Side-chain changes in an antibody Fv modelled against a bacterial SUI1 domain

A binder at this site must cover small nonpolar patches while accommodating the glutamates and lysines that surround them on a mostly helical surface. The target is a bacterial SUI1 domain-containing protein, and the sequence shown may be only one domain of it. All structures and binding effects described here are computed predictions rather than measurements.

Target sequence: MSTTRLVFSTACDNRCKKCGKALKKCRCIASSQLKTKAPNQTIKIQYEKKGRKGNGVCVITNLTLPSAELKTLAKELKTKCGSGGSIKDQQIEIQGDHREIIKAALEEKQYKVKIAGA

Starting Fv: VH: QVQLVESGGGVVQPGRSLRLSCAASGFTFSSYSMHWVRQAPGKGLEWVAVISNFGGRTSYIESVKGRFTISRDNSKNTLYLQMNSLRVEDTAVYYCALEDPFGFGSLINWGQGTLVTVSS VL: DVVMTQSPLSLAVTLGQPASISCRSTQSLPKIIRRLRLNWFQQRPGQSPRRLIYKLSKRASGVPDRFSGSESGTDFTLKISRVEAEDVGLYYCMQSHKGRLTFGQGTKVEIK

Folding the sequences together gives this model.
């Protein structure tokens, strides 16, 4: 299980400044991030093999999404790639080299996407 | 069972406004991008707009930009299309459609459609 | 802008005989991405469209195996191996690109 749950559950220690709810339950950030981040945030896809056995992992970063949206997106990407994956530190990891498929899926959602160099 | 039911169509004069609704049931509405597709009488299908599953990302066919607004209320399982400054060429049956998360932009379910007639 | 061109626009077929509809896109995309984004829809008279094929060649649930989709060169093809009376209607190819959908003009299939 990814440690990204810590990010989801500790927002107040990590609470929303606007509504006072934990980040996991906050709807202000979800709405604000969707309106604020969607047009201009470039999502990065990087394929990492270092320190990993077997096939590498696609790491998707610059995802400034609320936990519910991040979970939904990760589920969709895993399904589209037919691979396992997890959420770690506000990043999505997908097993195997699926960079082009992941880029296409994110572009269908109208994200700006770049595949990082090796 | 997935159901999509459009409503709000009717006859309006050019320059007027109309708001379409699409009531969704039988699935987790907030997990899916949604589309509007229209079909003028006797004509082909024309994509109109898309909205992402949480509402933050939208796109429109060029001919409706600035006039139409796609929106959704996930708490009510409802998709909307606000149509302003309507023109005769907007006359069509308007379908709401569910994007398949396993496809790439594929539309897995369609509603029955609601007719919008713009005439003077 | 992406343009999807279907051929023929009208097709009359003898019952039980095969039918073939082609579709060409102006969008230049890597082959794997082109395949993922290619769809076919059927619209029977008086009905809403329904999905037949997605990801180039995958049949949607409930679609008979007489329908198949393929790619040949730069063209996409929908084939009906043996046309039945219920296959009368309009057929559309569609390709998505960055969330925007583009339909072909439609092909009307009729029984002779």
């Amino acid at each position: 299980m990814s440690t990204t749950r810590l990010v989801f559950s500790t927002a107040c220690d990590n609470r929303c400044k606007k509504c006072g709810k934990a980040l996991k339950k906050c709807r202000c950030i979800a709405s604000s991030q969707l309106k604020t981040k969607a047009p201009n945030q470039t999502i990065k896809i990087q394929y990492e093999k270092k320190g990993r056995k077997g096939n590498g992992v696609c790491v998707i970063t610059n995802l400034t999404l609320p936990s519910a949206e991040l979970k939904t997106l990760a589920k969709e990407l895993k399904t589209k790639c037919g691979s396992g994956g997890s959420i770690k530190d506000q990043q999505i990891e997908i097993q195997g080299d699926h960079r082009e498929i992941i880029k296409a899926a994110l572009e269908e959602k109208q994200y700006k996407v770049k595949i990082a160099g090796a | 069972q997935v159901q999509l039911v459009e409503s709000g169509g009717g006859v309006v004069q050019p320059g007027r406004s109309l708001r379409l609704s699409c009531a969704a049931s039988g699935f987790t509405f907030s997990s899916y991008s949604m589309h509007w597709v229209r079909q003028a009488p006797g004509k082909g299908l024309e994509w109109v707009a898309v909205i992402s599953n949480f509402g933050g990302r939208t796109s429109y066919i060029e001919s409706v930009k600035g006039r139409f607004t796609i929106s959704r209320d996930n708490s009510k399982n409802t998709l909307y299309l606000q149509m302003n400054s309507l023109r005769v060429e907007d006359t069509a049956v308007y379908y709401c459609a569910l994007e398949d998360p396993f496809g790439f932009g594929s539309l897995i379910n369609w509603g029955q459609g609601t007719l919008v007639t713009v005439s003077s | 802008d992406v343009v999807m061109t279907q051929s023929p626009l009208s097709l009359a077929v003898t019952l039980g005989q095969p039918a073939s509809i082609s579709c060409r896109s102006t969008q230049s995309l890597p082959k794997i991405i082109r395949r993922l984004r290619l769809n076919w829809f059927q619209q029977r008279p008086g009905q809403s469209p329904r999905r037949l094929i997605y990801k180039l060649s995958k049949r949607a649930s409930g679609v008979p195996d007489r329908f198949s989709g393929s790619e040949s060169g730069t063209d996409f093809t929908l084939k009906i191996s043996r046309v039945e009376a219920e296959d009368v209607g309009l057929y559309y190819c569609m390709q998505s690109h960055k969330g925007r959908l583009t339909f072909g003009q439609g092909t009307k299939v009729e029984i002779k």

Binder residues carry H: for the heavy chain or L: for the light chain, and target residues have no prefix. Numbering is sequential along each chain and follows no antibody scheme.

In the starting model, CDR-H2 lies against E69, T72, Q110 and Y111, while CDR-H3 reaches from T79 and K80 to the helix bearing I101 and A104. The light chain meets that helix between E100 and E108. Each variant is made from, and compared with, the best design so far, called the incumbent.

L:L56A, in CDR-L2, is expected to leave binding about the same. The pose shifts, but neither leucine nor the smaller alanine holds a steady contact with the target. The starting design remains the incumbent.

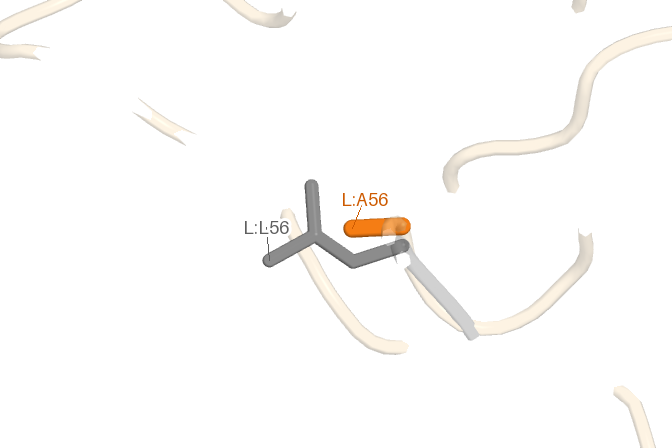
L:L56A, with the old binder overlaid on the new pose and no target residue near enough to draw; close-ups show the old side chain in gray, the new one in orange and target residues in blue. In every panel, a dashed line is a polar contact in that particular model; the text follows the consensus of the predictions, so the two can differ.

H:R57E together with H:F104L is expected to hurt binding severely, and both are discarded. In CDR-H2, H:R57 hydrogen-bonds to the Q110 backbone and rests against Y111. In CDR-H3, H:F104 packs against K80, I101, A104, A105 and E108. Glutamate reverses the charge at one position and leucine removes the ring at the other. The variant cannot be placed reliably on the target, and this comparison does not separate the causes.

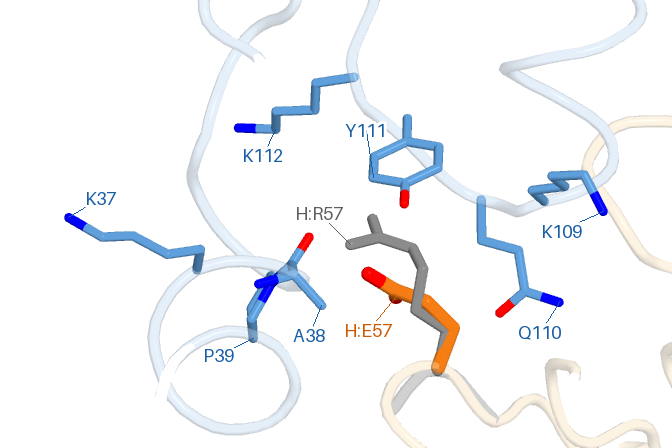
H:R57E near target residues including K109, Q110 and Y111, with the variant overlaid on the earlier pose.

With H:S59G in CDR-H2, no appreciable effect is expected. Serine only grazes Q110, and glycine has no lasting contact. So light a touch probably contributes little, and the incumbent keeps its serine.

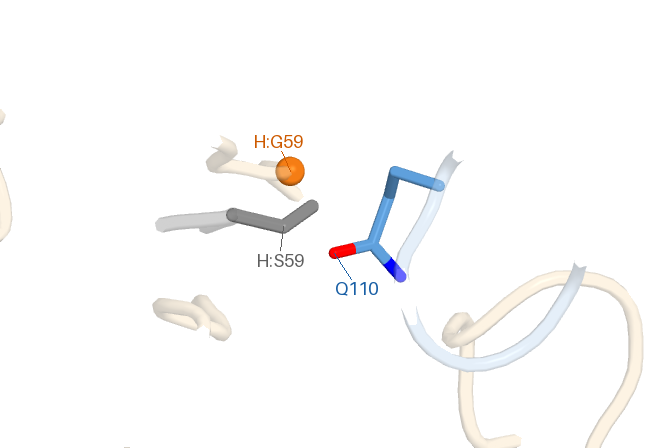
H:S59G beside target Q110.

H:F54Y, also in CDR-H2, is expected neither to help nor to hurt. Phenylalanine lies against E69 and T72, whereas tyrosine retains only E69. The added hydroxyl finds no hydrogen-bond partner on the target, and the change is not adopted.

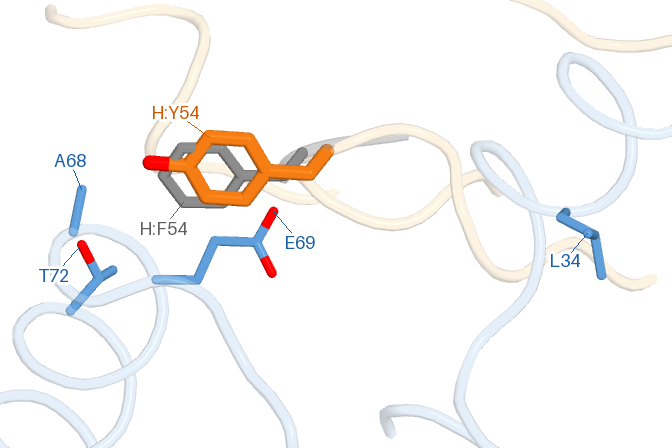
H:F54Y among target L34, A68, E69 and T72.

Combining H:R57W with L:G99H in CDR-L3 is expected to hurt greatly. No dependable pose emerges, and the incumbent stands. Tryptophan puts a rigid double ring where arginine meets Q110 and Y111. Histidine adds a side chain where the backbone of L:G99 hydrogen-bonds to E108. Either could crowd the interface, so neither can be blamed individually.

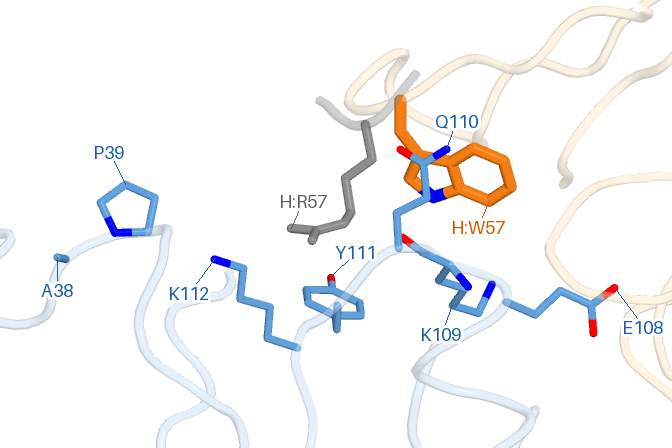
H:R57W near target residues including P39, Q110 and Y111.

For H:S31V in CDR-H1, the expected effect is negligible. Serine and valine both just brush T72, which suggests that the position is too peripheral for extra nonpolar surface to matter. Serine stays.

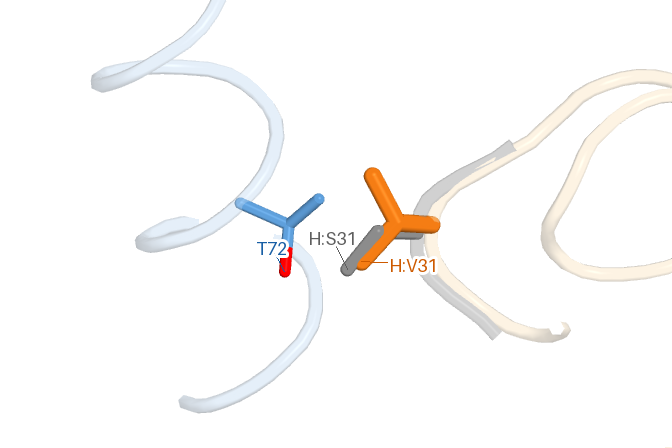
H:S31V beside target T72.

H:S52T in CDR-H2 is expected to help, and this variant becomes the incumbent. Serine has no persistent target contact, but threonine packs against K109, plausibly because its extra methyl group can meet the hydrocarbon part of the lysine. The pose also shifts, and L:I33 and L:L36 in CDR-L1 gain contact with I101. The benefit may therefore come partly from better seating of the whole Fv.

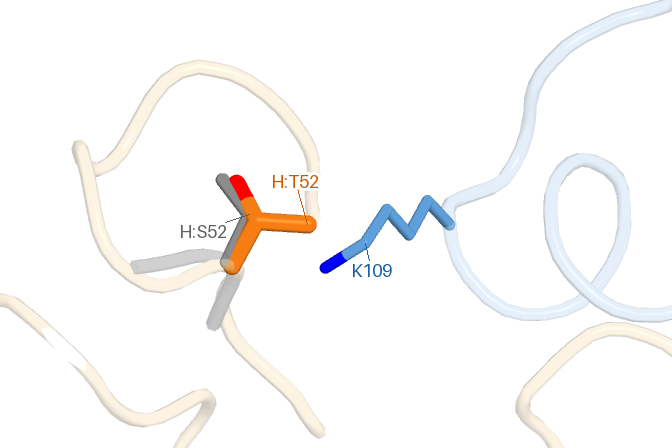
H:S52T beside target K109.

The pair H:G56L and H:P101L is expected to hurt substantially and is dropped. The variant has no trustworthy pose. H:G56 in CDR-H2 makes no steady target contact, while the backbone of H:P101 in CDR-H3 hydrogen-bonds to K80. Glycine allows unusual backbone angles and proline restricts them, so leucine could reshape either loop. Their separate effects are unknown.

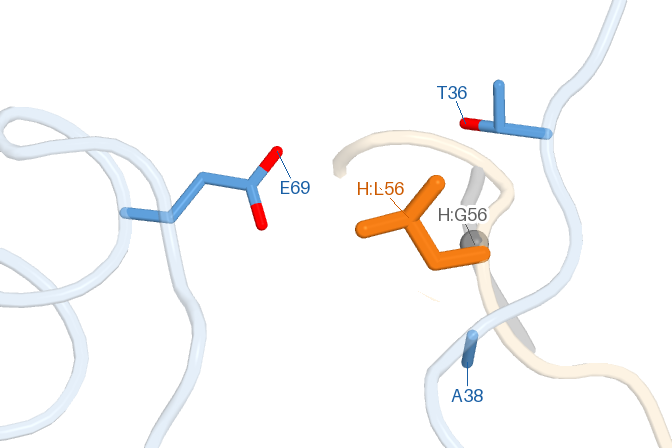
H:G56L near target T36, A38 and E69, with the variant overlaid on the earlier pose.

Little difference is expected from L:R100K in CDR-L3. The positive charge is conserved, and neither side chain engages the target steadily. Elsewhere L:L36 loses its contact with I101, without an evident cost. The incumbent is unchanged.

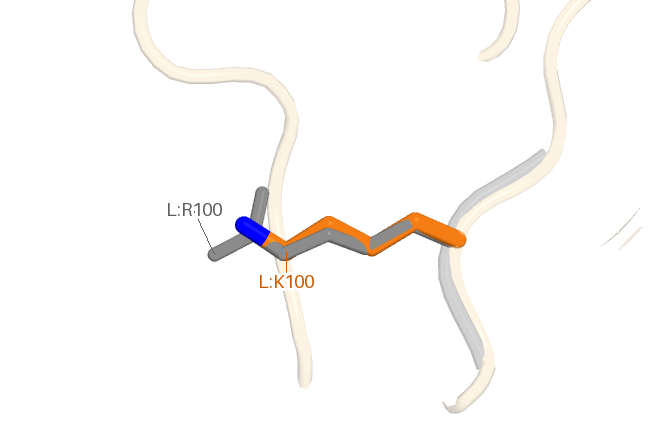
L:R100K, with no target residue near enough to draw.

On its own, H:F104L is expected to hurt badly, so phenylalanine is retained. The ring lies among I101, A104, A105 and the side chains of K80 and E108, and with leucine no credible pose is found. Leucine is also hydrophobic, which suggests that this patch needs the size or flat shape of the ring. This change could also suffice to explain the loss seen when it accompanies H:R57E, although that variant has a different parent.

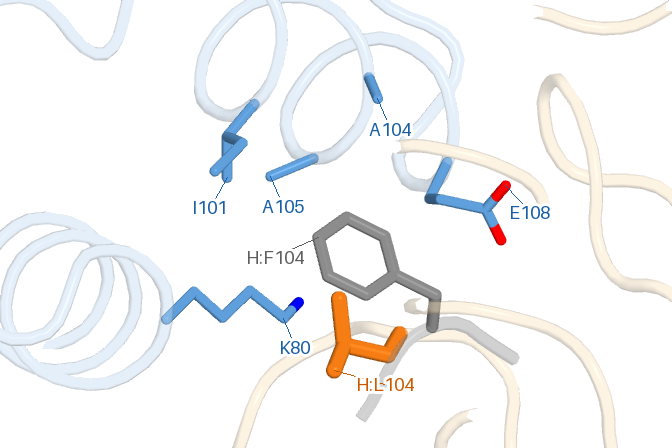
H:F104L among target K80, I101, A104, A105 and E108, with the variant overlaid on the earlier pose.

L:L36N in CDR-L1 is expected to hurt markedly and is not kept. Leucine packs against I101, whereas the asparagine variant cannot be positioned with confidence. A polar amide is a poor partner for isoleucine. However, L:R100K loses the same contact at no apparent cost, so the penalty may reflect the introduced polarity or an altered loop more than the missing contact.

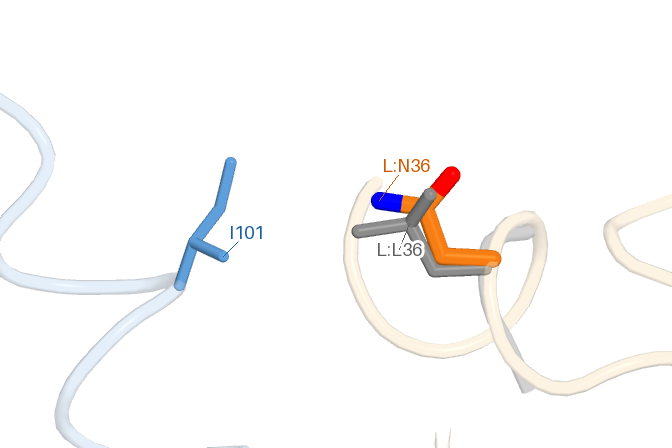
L:L36N beside target I101, with the variant overlaid on the earlier pose.

Binding is expected to hold roughly steady with H:R57L. Leucine gives up the hydrogen bond to the Q110 backbone, but still packs against Q110 and Y111 and adds A38. Meanwhile H:N53 gains a hydrogen bond to K109, and H:F102 reaches E76. These gains may offset the loss, and a positive charge at this position appears dispensable. Arginine nevertheless remains in the incumbent.

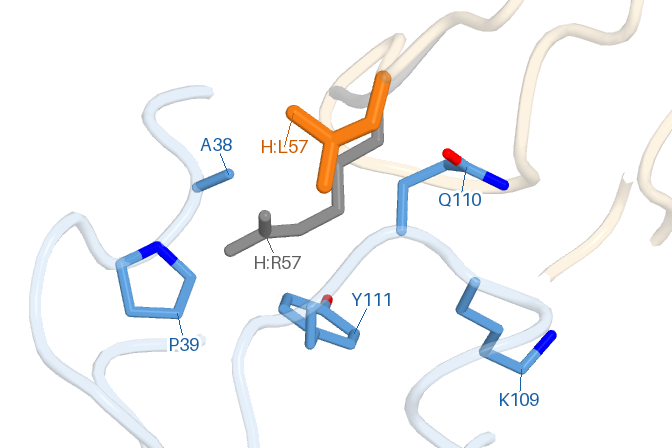
H:R57L among target A38, P39, K109, Q110 and Y111.

L:H97F in CDR-L3 is expected to make essentially no difference. Both rings make only glancing contact with E108, so their different polarity probably has little to act on. Histidine is kept.

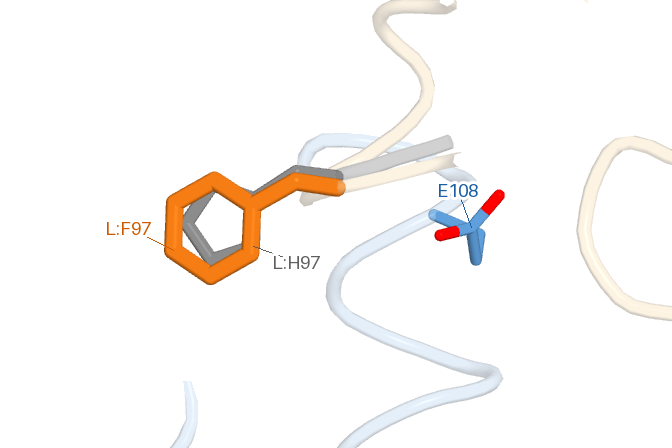
L:H97F beside target E108.

Made together, H:N53E and L:R100K are expected to help, and both enter the incumbent. In CDR-H2, asparagine only skims T72 and K109, whereas glutamate packs against T72 and forms a salt bridge with K109. H:F54 also gains contact with A68. L:K100 stays clear of the target, and since L:R100K alone is neutral on the same parent, H:N53E is the likely source of the gain. The salt bridge appears to outweigh the repulsion expected from H:E53 and H:E99, which now both lie near E76.

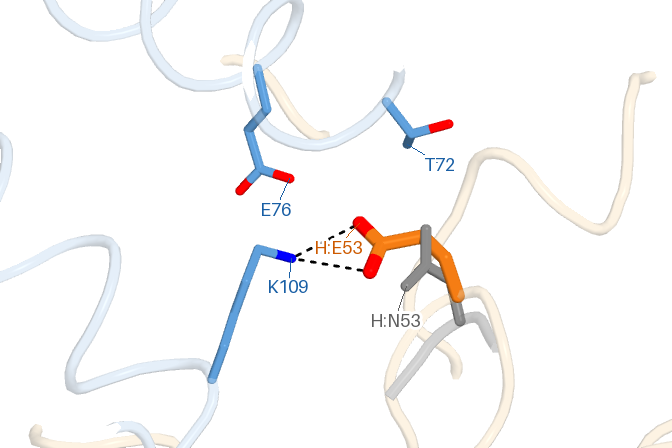
H:N53E among target T72, E76 and K109.

L:R37S in CDR-L1 is expected to help, giving a new incumbent. Arginine forms a salt bridge with E108, while serine makes no stable target contact, so the contacts do not explain the improvement. One possibility is that the bridge does not repay the cost of ordering and desolvating a long charged side chain, particularly as CDR-L3 already hydrogen-bonds to E108.

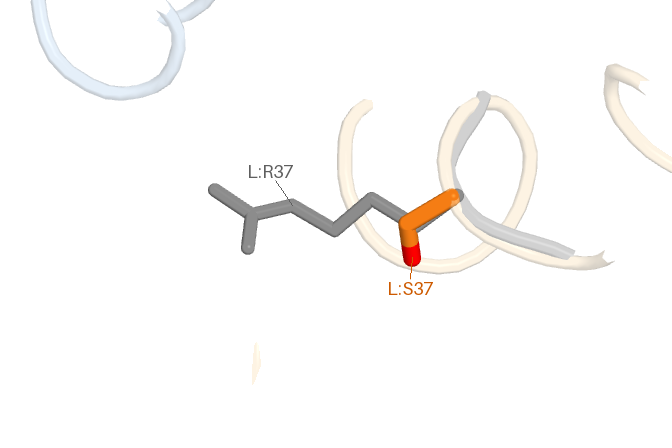
L:R37S, with the old binder overlaid on the new pose and no target residue near enough to draw.

Introducing L:I32W in CDR-L1 with L:S96Y in CDR-L3 is expected to hurt considerably, and neither is carried forward. L:I32 packs against I101, but tryptophan lies against E100 and A104 instead. L:S96 hydrogen-bonds to E108, while tyrosine packs against A104 and E108 and hydrogen-bonds to their backbones. The pose shifts, bringing H:V50 against Q110 and giving H:E99 and H:G105 new contacts with E108. H:E99 leaves the vicinity of E76, but H:E53 loses T72 and H:F104 loses E108. The larger rings seem to displace a better fit despite the added contacts, although their individual roles are unresolved.

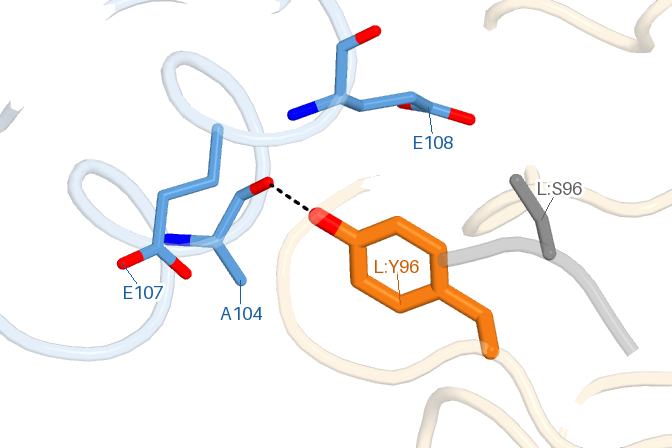
L:S96Y beside target A104, E107 and E108.

The change L:A60D in CDR-L2 is expected to be about neutral. Neither residue contacts the target consistently, so the added charge presumably has no partner there. Alanine is retained.

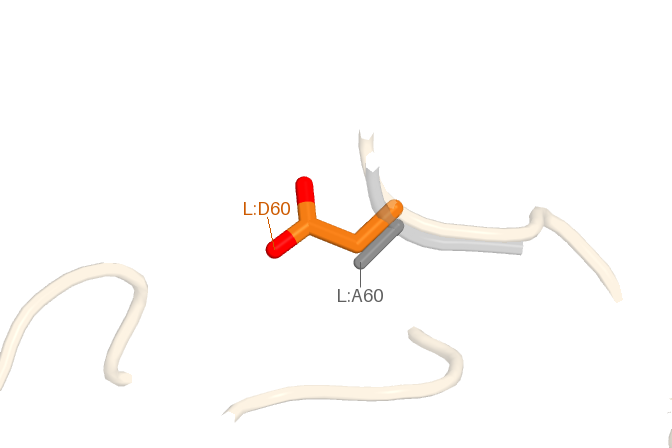
L:A60D, with no target residue near enough to draw.

The best design overall carries H:S52T, H:N53E, L:R37S and L:R100K. It is predicted to bind far better than the starting Fv, and its interface is modelled with confidence.

Final Fv: VH: QVQLVESGGGVVQPGRSLRLSCAASGFTFSSYSMHWVRQAPGKGLEWVAVITEFGGRTSYIESVKGRFTISRDNSKNTLYLQMNSLRVEDTAVYYCALEDPFGFGSLINWGQGTLVTVSS VL: DVVMTQSPLSLAVTLGQPASISCRSTQSLPKIIRRLSLNWFQQRPGQSPRRLIYKLSKRASGVPDRFSGSESGTDFTLKISRVEAEDVGLYYCMQSHKGKLTFGQGTKVEIK

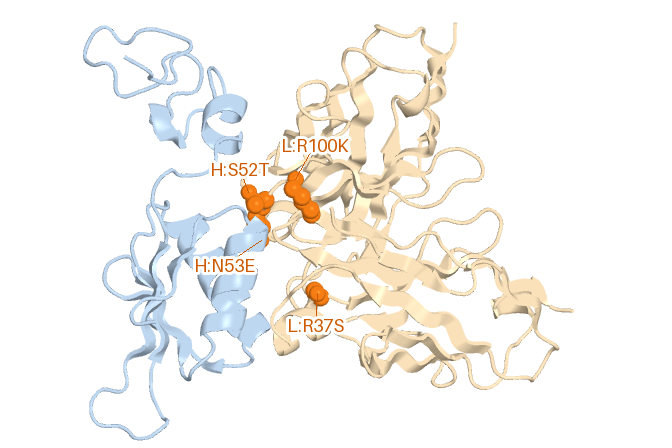
The whole final complex, with the target in pale blue, the binder in pale orange and side chains that differ from the start as orange spheres.

The predictions favor a binder that covers the nonpolar patch around I101, A104 and A105. This calls for phenylalanine at H:104, supported by aliphatic side chains at L:32, L:33 and L:36 against I101. Beside K109, they favor threonine at H:52 for packing and glutamate at H:53 for a salt bridge, even with E76 nearby. Either phenylalanine or tyrosine suits H:54 against E69, and either arginine or leucine suits H:57 against Q110 and Y111.

The favored model also retains hydrogen bonds from the backbones of H:P101 and H:G103 to K80, and from L:S96 and the backbones of L:K98 and L:G99 to E108. At L:37, serine is preferred to arginine, so a charge match alone does not guarantee a predicted gain. The substitutions tried at H:31, H:59, L:56, L:60, L:97 and L:100, all with little or no target contact, make little difference on their own.

The clearest changes to avoid are leucine at H:104 and asparagine at L:36. The predictions also disfavor H:R57W with L:G99H, H:G56L with H:P101L, and L:I32W with L:S96Y. These apply only as pairs, but they suggest caution about adding bulk or replacing glycine and proline in the loops that meet this target.